Side-chain changes in a minibinder for ribosomal protein L30e

The target is L30e, a protein of the large (50S) ribosomal subunit.

Target sequence: MNKMDITKELGRVLSTGKVYMGFKEAMKRDDAKMFIVSNDCPKKKEVMNLAGDKPVFVYSGGSLELGSICKKPFSISVMAIVDEGTSNILNIGK

Its modelled binding site combines loops with parts of helices and strands, offering both nonpolar and polar surfaces to an 83-residue minibinder.

Starting binder sequence: SNKSVAELLADLALYVNAFEDFREDVFGSGGLPPPSASDRRELQVLINLFERGIADLEAAGVSPEELAEARKALAEARRAHDQ

Predicted structure:
């Protein structure tokens, strides 16, 4: 079974791709390919409704951990992947 | 070397977005109830980021108009923190 390291794949997206962080910024991206939400995100259902057919991955950790993975000193509960760059992030959860 | 003006402005926009998410998640769209101790600590982190980001951009000559959204968010964050 292929086990994806989300920390490494998000690092690749951050360096070679394009992401938007925050519920408001993420959900207005018509060009988003997928969304990632933290496990403690209070808006998971809203994200799933707004995403339509686009994949939404629920990260097993909290918003502080997701922020740390993205090298931010603040919590991230929602983000949009617009360009995966060199990463394999779009295959997460498969 | 140090971040460019464009990079600093992008960071400041991220801080505004982080505060807006925090406000919606903790308080909803309504008023500003008293924060918990951990909420207050996260607000202090955001306040410090706003203050440093605004100061750096002012020193770089960025206009007050370009900083207005961040200053509004900072004022709201201070009010919520001091509740």
């Amino acid at each position: 079974m292929n086990k994806m390291d989300i920390t490494k794949e998000l690092g690749r997206v951050l360096s070679t791709g394009k992401v938007y962080m925050g519920f408001k910024e993420a959900m207005k991206r018509d060009d988003a390919k997928m969304f990632i939400v933290s496990n403690d995100c209070p808006k998971k259902k809203e994200v799933m409704n707004l995403a339509g057919d686009k994949p939404v991955f629920v990260y097993s950790g909290g918003s502080l951990e997701l922020g740390s993975i993205c090298k931010k000193p603040f919590s991230i509960s929602v983000m949009a992947i617009v360009d995966e760059g060199t990463s394999n992030i779009l295959n997460i959860g498969k | 070397s140090n971040k460019s003006v464009a990079e600093l402005l992008a960071d400041l926009a991220l801080y505004v977005n982080a505060f807006e998410d925090f406000r919606e998640d903790v308080f909803g769209s309504g008023g500003l109830p008293p924060p918990s101790a951990s909420d207050r600590r996260e607000l202090q982190v955001l306040i410090n980021l706003f203050e440093r980001g605004i100061a750096d951009l002012e020193a770089a000559g960025v206009s007050p108009e370009e900083l207005a959204e961040a200053r509004k968010a900072l004022a709201e964050a201070r009010r919520a923190h001091d509740q």

The binder's first helix lies against target Met21, Gly22, Phe23, Glu25, Pro42, Lys43 and Phe74, while its second meets target Pro73 and Ser75. All structures and binding outcomes here are computational estimates, and none has been measured. Each round makes one change to the baseline, meaning the best design so far.

Round 1. What does D21G do in the binder's first helix? Prediction: It scores far below the starting design. Binder Asp21 rests against target Gly22 and Phe23 and hydrogen-bonds to the Phe23 backbone. Glycine has no side chain to supply that bond, which may be why the variant has no reliable pose.

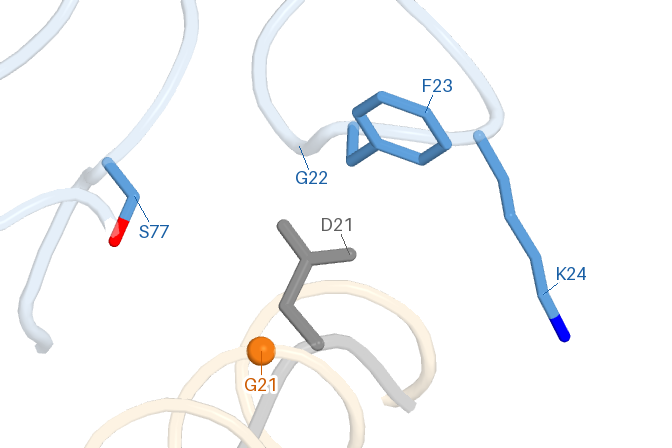
D21G is shown with target Gly22, Phe23, Lys24 and Ser77, with the old side chain in gray, the new in orange and target residues in blue. Dashes in these pictures mark polar contacts in a single prediction; the text counts only contacts that most of the models share.

Round 2. How does E42D fare in the second helix? Prediction: The variant scores far below the baseline and cannot be placed with confidence. Binder Glu42 hydrogen-bonds to target Ser75. Aspartate keeps the charge but is one carbon shorter, so reach probably matters.

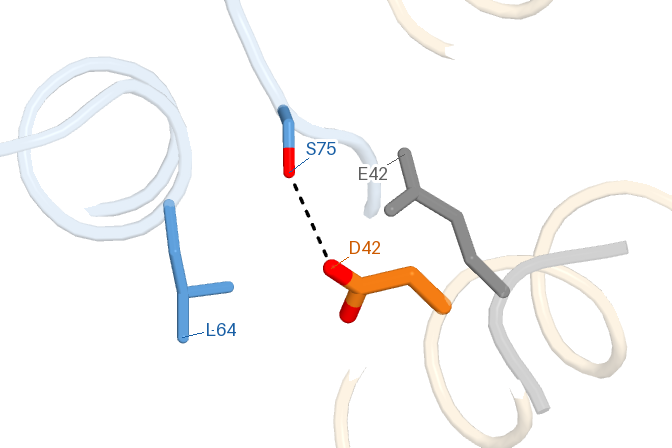
E42D is shown with target Leu64 and Ser75.

Round 3. What follows from L14F in the first helix? Prediction: This change scores far below the baseline. Binder Leu14 makes a nonpolar contact with target Met21, whereas the variant has no convincing bound arrangement. Phenylalanine is also nonpolar, but its rigid ring may fit the space poorly.

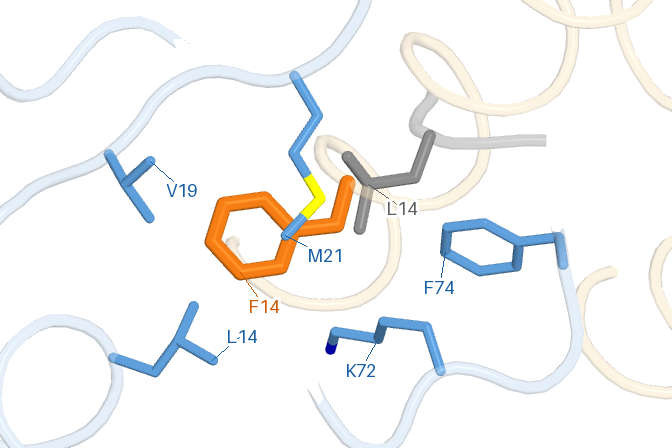
Binder change L14F appears beside target Met21, Lys72 and Phe74.

Round 4. How does the first helix respond to Y15L? Prediction: The design scores far below the baseline. Binder Tyr15 lies against target Phe74, and with leucine the pose becomes uncertain. A smaller, branched side chain probably cannot reproduce the way tyrosine meets that ring.

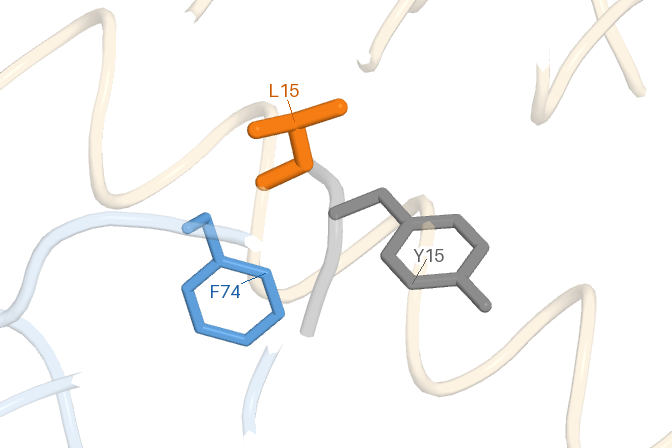
Y15L is drawn with target Phe74.

Round 5. Where does N17R, in the first helix, leave the design? Prediction: It scores far below the baseline. Binder Asn17 touches target Glu25, with which arginine could in principle pair, yet no dependable complex emerges. The longer side chain may be hard to accommodate despite its complementary charge.

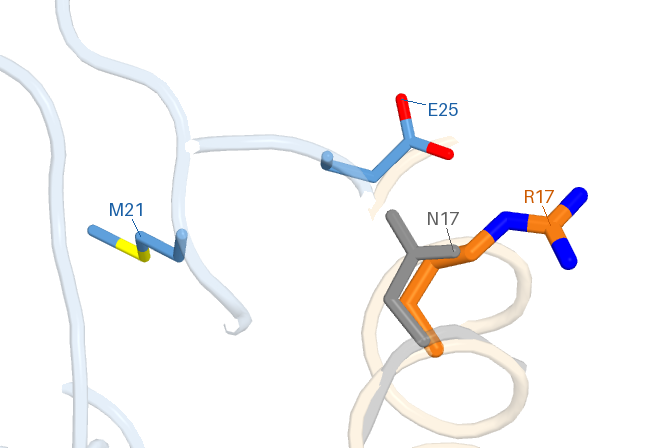
N17R appears with target Met21 and Glu25.

Round 6. What about Y15F in the first helix? Prediction: Phenylalanine also scores far below the baseline. It keeps the ring that binder Tyr15 sets against target Phe74, but gives no reliable pose. This suggests that the hydroxyl matters, although the contacts do not show why.

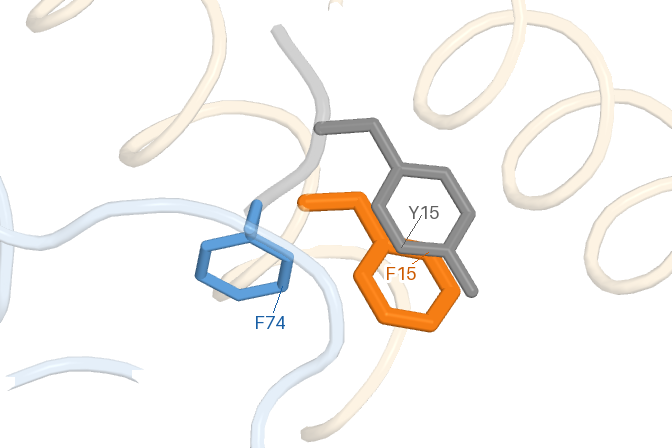
Y15F is shown beside target Phe74.

Round 7. What is the effect of L49K in the second helix? Prediction: Lysine scores far below the baseline, with its placement unresolved. Binder Leu49 leans on target Pro73, and a charged group is probably a poor partner for that nonpolar ring.

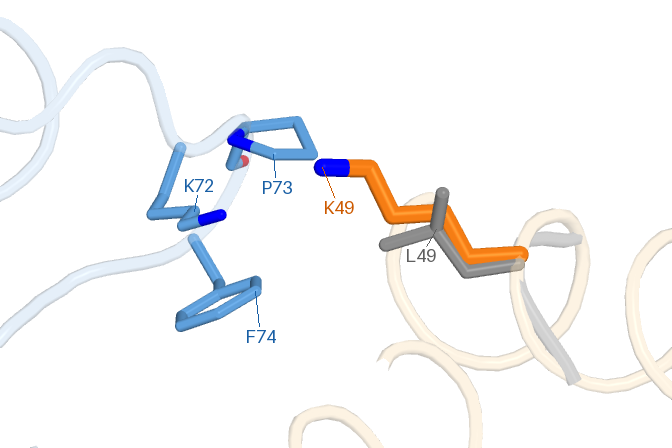
L49K is laid onto the earlier design's pose beside target Lys72, Pro73 and Phe74.

Round 8. How does E20Y in the first helix compare? Prediction: It scores far below the baseline, which remains the starting design. Binder Glu20 only grazes target Lys24, yet the variant has no trustworthy pose. Lost charge attraction or added bulk could contribute, but so slight a contact does not explain the result.

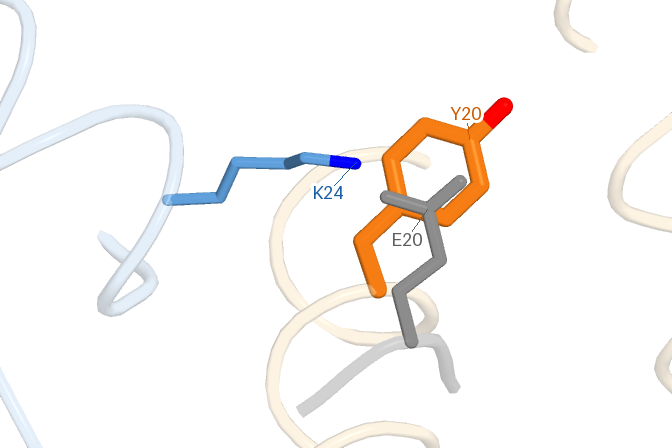
E20Y is drawn with target Lys24.

Round 9. What happens with L46Y in the second helix? Prediction: The variant scores far above the baseline and replaces it. Binder Leu46 hardly reaches target Phe74, whereas Tyr46 sits against it, plausibly because the longer aromatic side chain spans the gap. Binder Leu49 also gains contact with Phe74, and binder Asn17 gains a hydrogen bond to target Glu25.

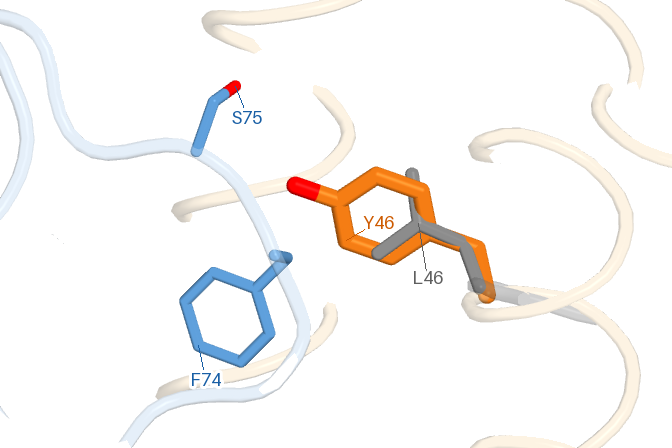
L46Y appears with target Phe74 and Ser75.

Round 10. With Tyr46 carried forward, what does L14V do in the first helix? Prediction: It scores far below the new baseline. Binder Leu14 now contacts target Lys72 and Phe74, while the shorter valine only brushes Phe74. The salt bridge from binder Glu24 to target Lys43 also disappears. Together with L14F, this suggests a space suited to leucine's length and shape.

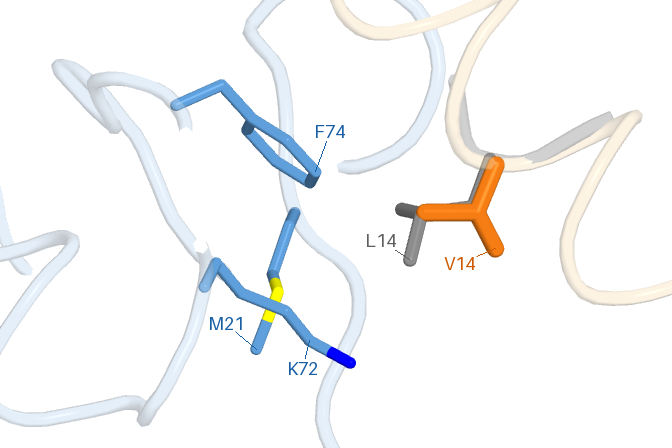
L14V is shown with target Met21, Lys72 and Phe74.

Round 11. How does D25W fare in the first helix? Prediction: Tryptophan scores far below the baseline. Binder Asp25 touches target Pro42 and forms a salt bridge with target Lys43, while the variant cannot be confidently positioned. A broad, rigid ring may be ill suited to this largely polar patch.

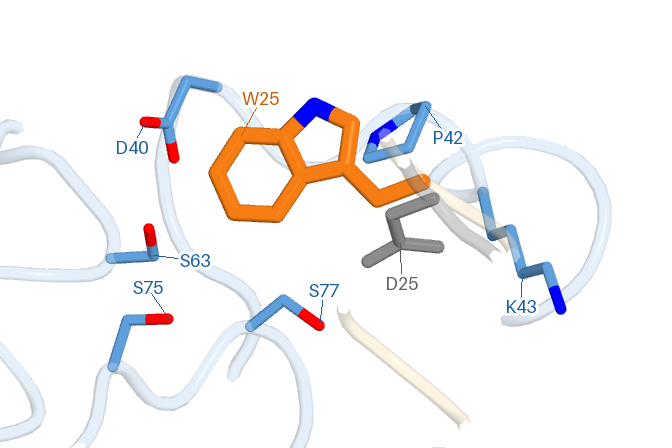
D25W is drawn among target Asp40, Pro42, Lys43, Ser63, Ser75 and Ser77.

Round 12. What comes of V45M in the second helix? Prediction: The design scores below the baseline. Binder Val45 contacts target Pro73, and methionine extends that contact to Phe74, while binder Tyr15 also picks up Pro73. However, binder Asn17 loses its packing and hydrogen bond with target Glu25, and binder Glu24 loses its salt bridge to target Lys43. The larger side chain may shift the interface at a net cost.

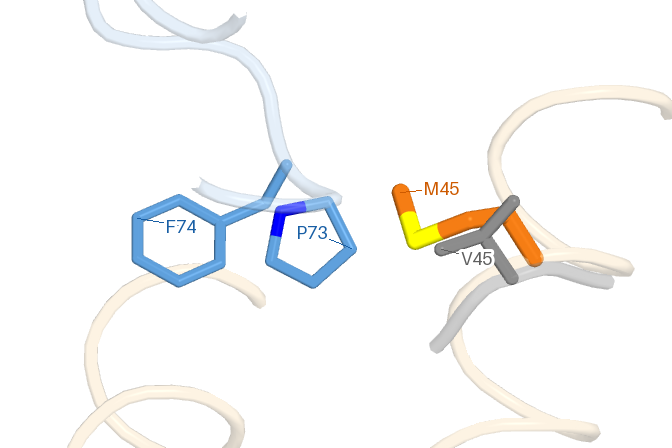
V45M appears beside target Pro73 and Phe74.

Round 13. Where does A18T, in the first helix, leave the design? Prediction: It scores above the baseline and is kept alongside Tyr46. Binder Ala18 touches target Phe74, whereas Thr18 reaches both Phe74 and Met21. This modest extra bulk seems to fill space usefully, even though binder Asn17 loses its hydrogen bond to target Glu25.

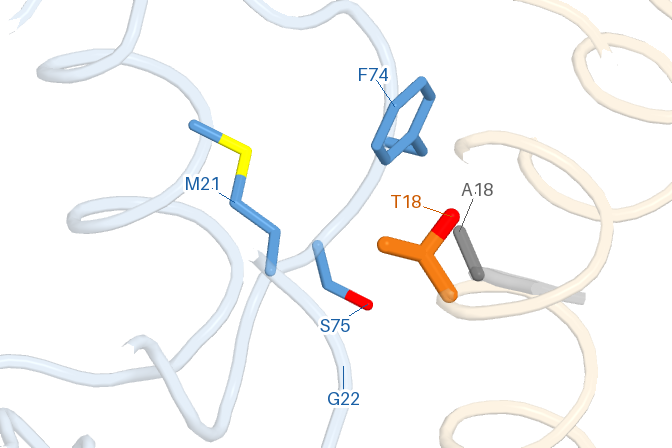
A18T is shown with target Met21, Gly22, Phe74 and Ser75.

Round 14. How does the second helix respond to L49S? Prediction: Serine scores far below the baseline. Binder Leu49 at this stage rests on target Phe74, and the variant yields no credible pose. Since both a long and a short polar replacement fare badly, nonpolar packing is the likely requirement.

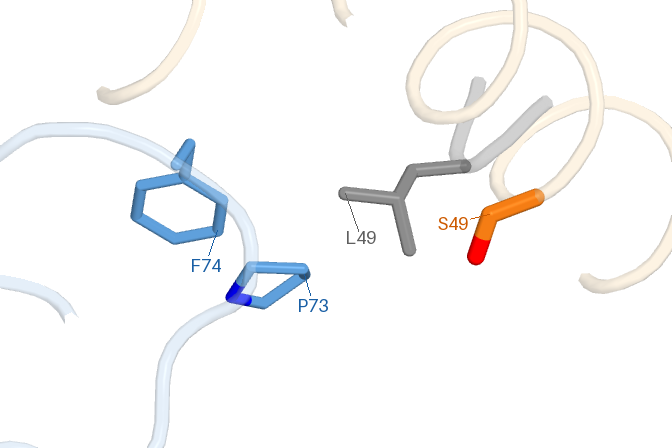
L49S is laid onto the earlier design's pose beside target Pro73 and Phe74.

Round 15. What is the effect of D21S in the first helix? Prediction: It scores about level with the baseline, so binder Asp21 stays. Serine gives up packing against target Phe23 but keeps the hydrogen bond to its backbone and the contact with target Gly22, and adds a hydrogen bond to target Ser77. Set beside D21G, this suggests that hydrogen bonding matters more here than negative charge.

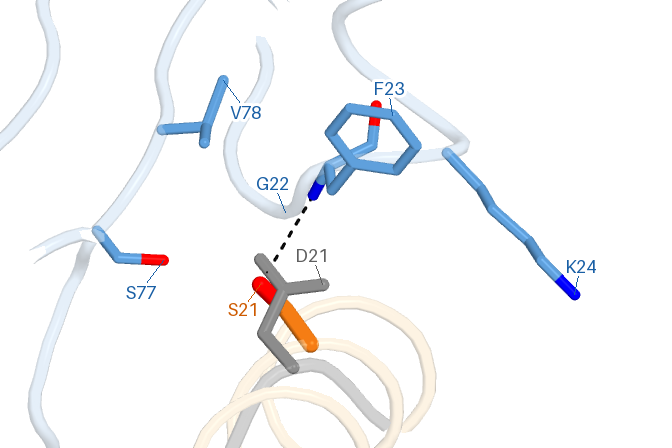
D21S is drawn with target Gly22, Phe23, Lys24, Ser77 and Val78.

Round 16. What follows from D25R in the first helix? Prediction: This change scores above the baseline and is kept. Like aspartate, binder Arg25 touches target Pro42. It trades the salt bridge to target Lys43 and a hydrogen bond to target Ser77 for contact with target Asp40 and hydrogen bonds to target Ser63 and Ser75. Binder Glu24 also loses its salt bridge to Lys43. A flexible chain with a polar tip probably suits this patch in a way that tryptophan's bulk does not.

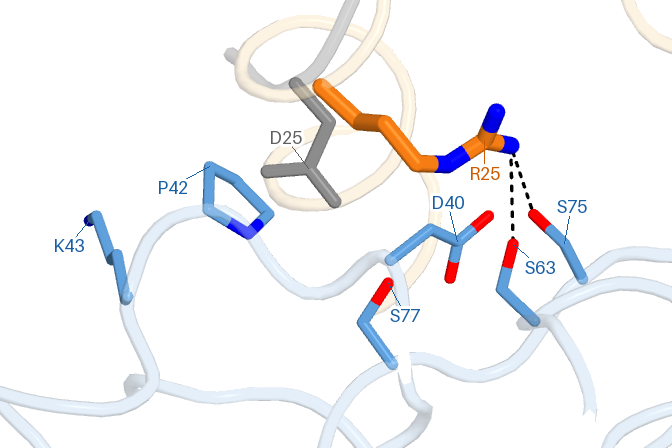
D25R appears among target Asp40, Pro42, Lys43, Ser63, Ser75 and Ser77.

The best design of the series carries L46Y, A18T and D25R. It scores far above the start in predicted binding, and its interface is modelled with confidence.

Final binder sequence: SNKSVAELLADLALYVNTFEDFRERVFGSGGLPPPSASDRRELQVYINLFERGIADLEAAGVSPEELAEARKALAEARRAHDQ

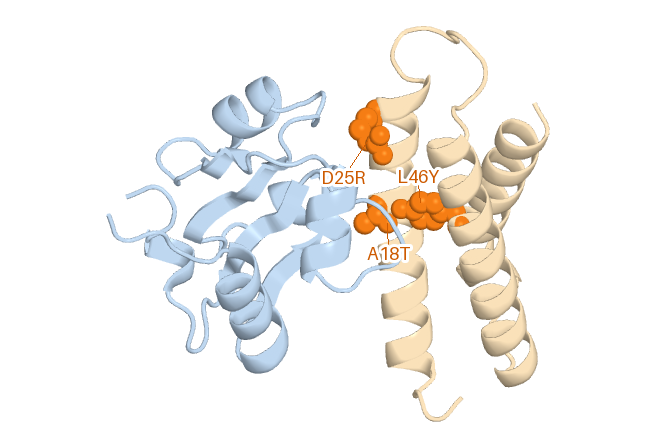
The whole final complex shows the target in pale blue and the binder in pale orange, with side chains that differ from the start as orange spheres.

What does this target want from a binder? The predictions favor closely fitted packing around target Phe74, supplied by binder Leu14, Tyr15, Thr18, Tyr46 and Leu49. They prefer tyrosine at binder positions 15 and 46, leucine at 14 and 49, and the small, branched threonine at 18, which joins Leu14 in touching target Met21. Next to this cluster, the compact binder Val45 covers target Pro73.

The predictions also favor polar side chains of suitable reach: aspartate or serine at binder position 21 for the target Phe23 backbone, glutamate at 42 for target Ser75, and arginine at 25 for target Ser63 and Ser75. Binder Glu24 stays against target Lys43, though their salt bridge appears dispensable.

On the binder, the predictions argue against removing the side chain at 21, shortening it at 42, dropping the hydroxyl at 15, making 49 polar, or placing valine or phenylalanine at 14. They likewise disfavor arginine at 17, tyrosine at 20, tryptophan at 25 and methionine at 45. Added bulk appears to help only where its shape and chemistry match the neighboring target surface.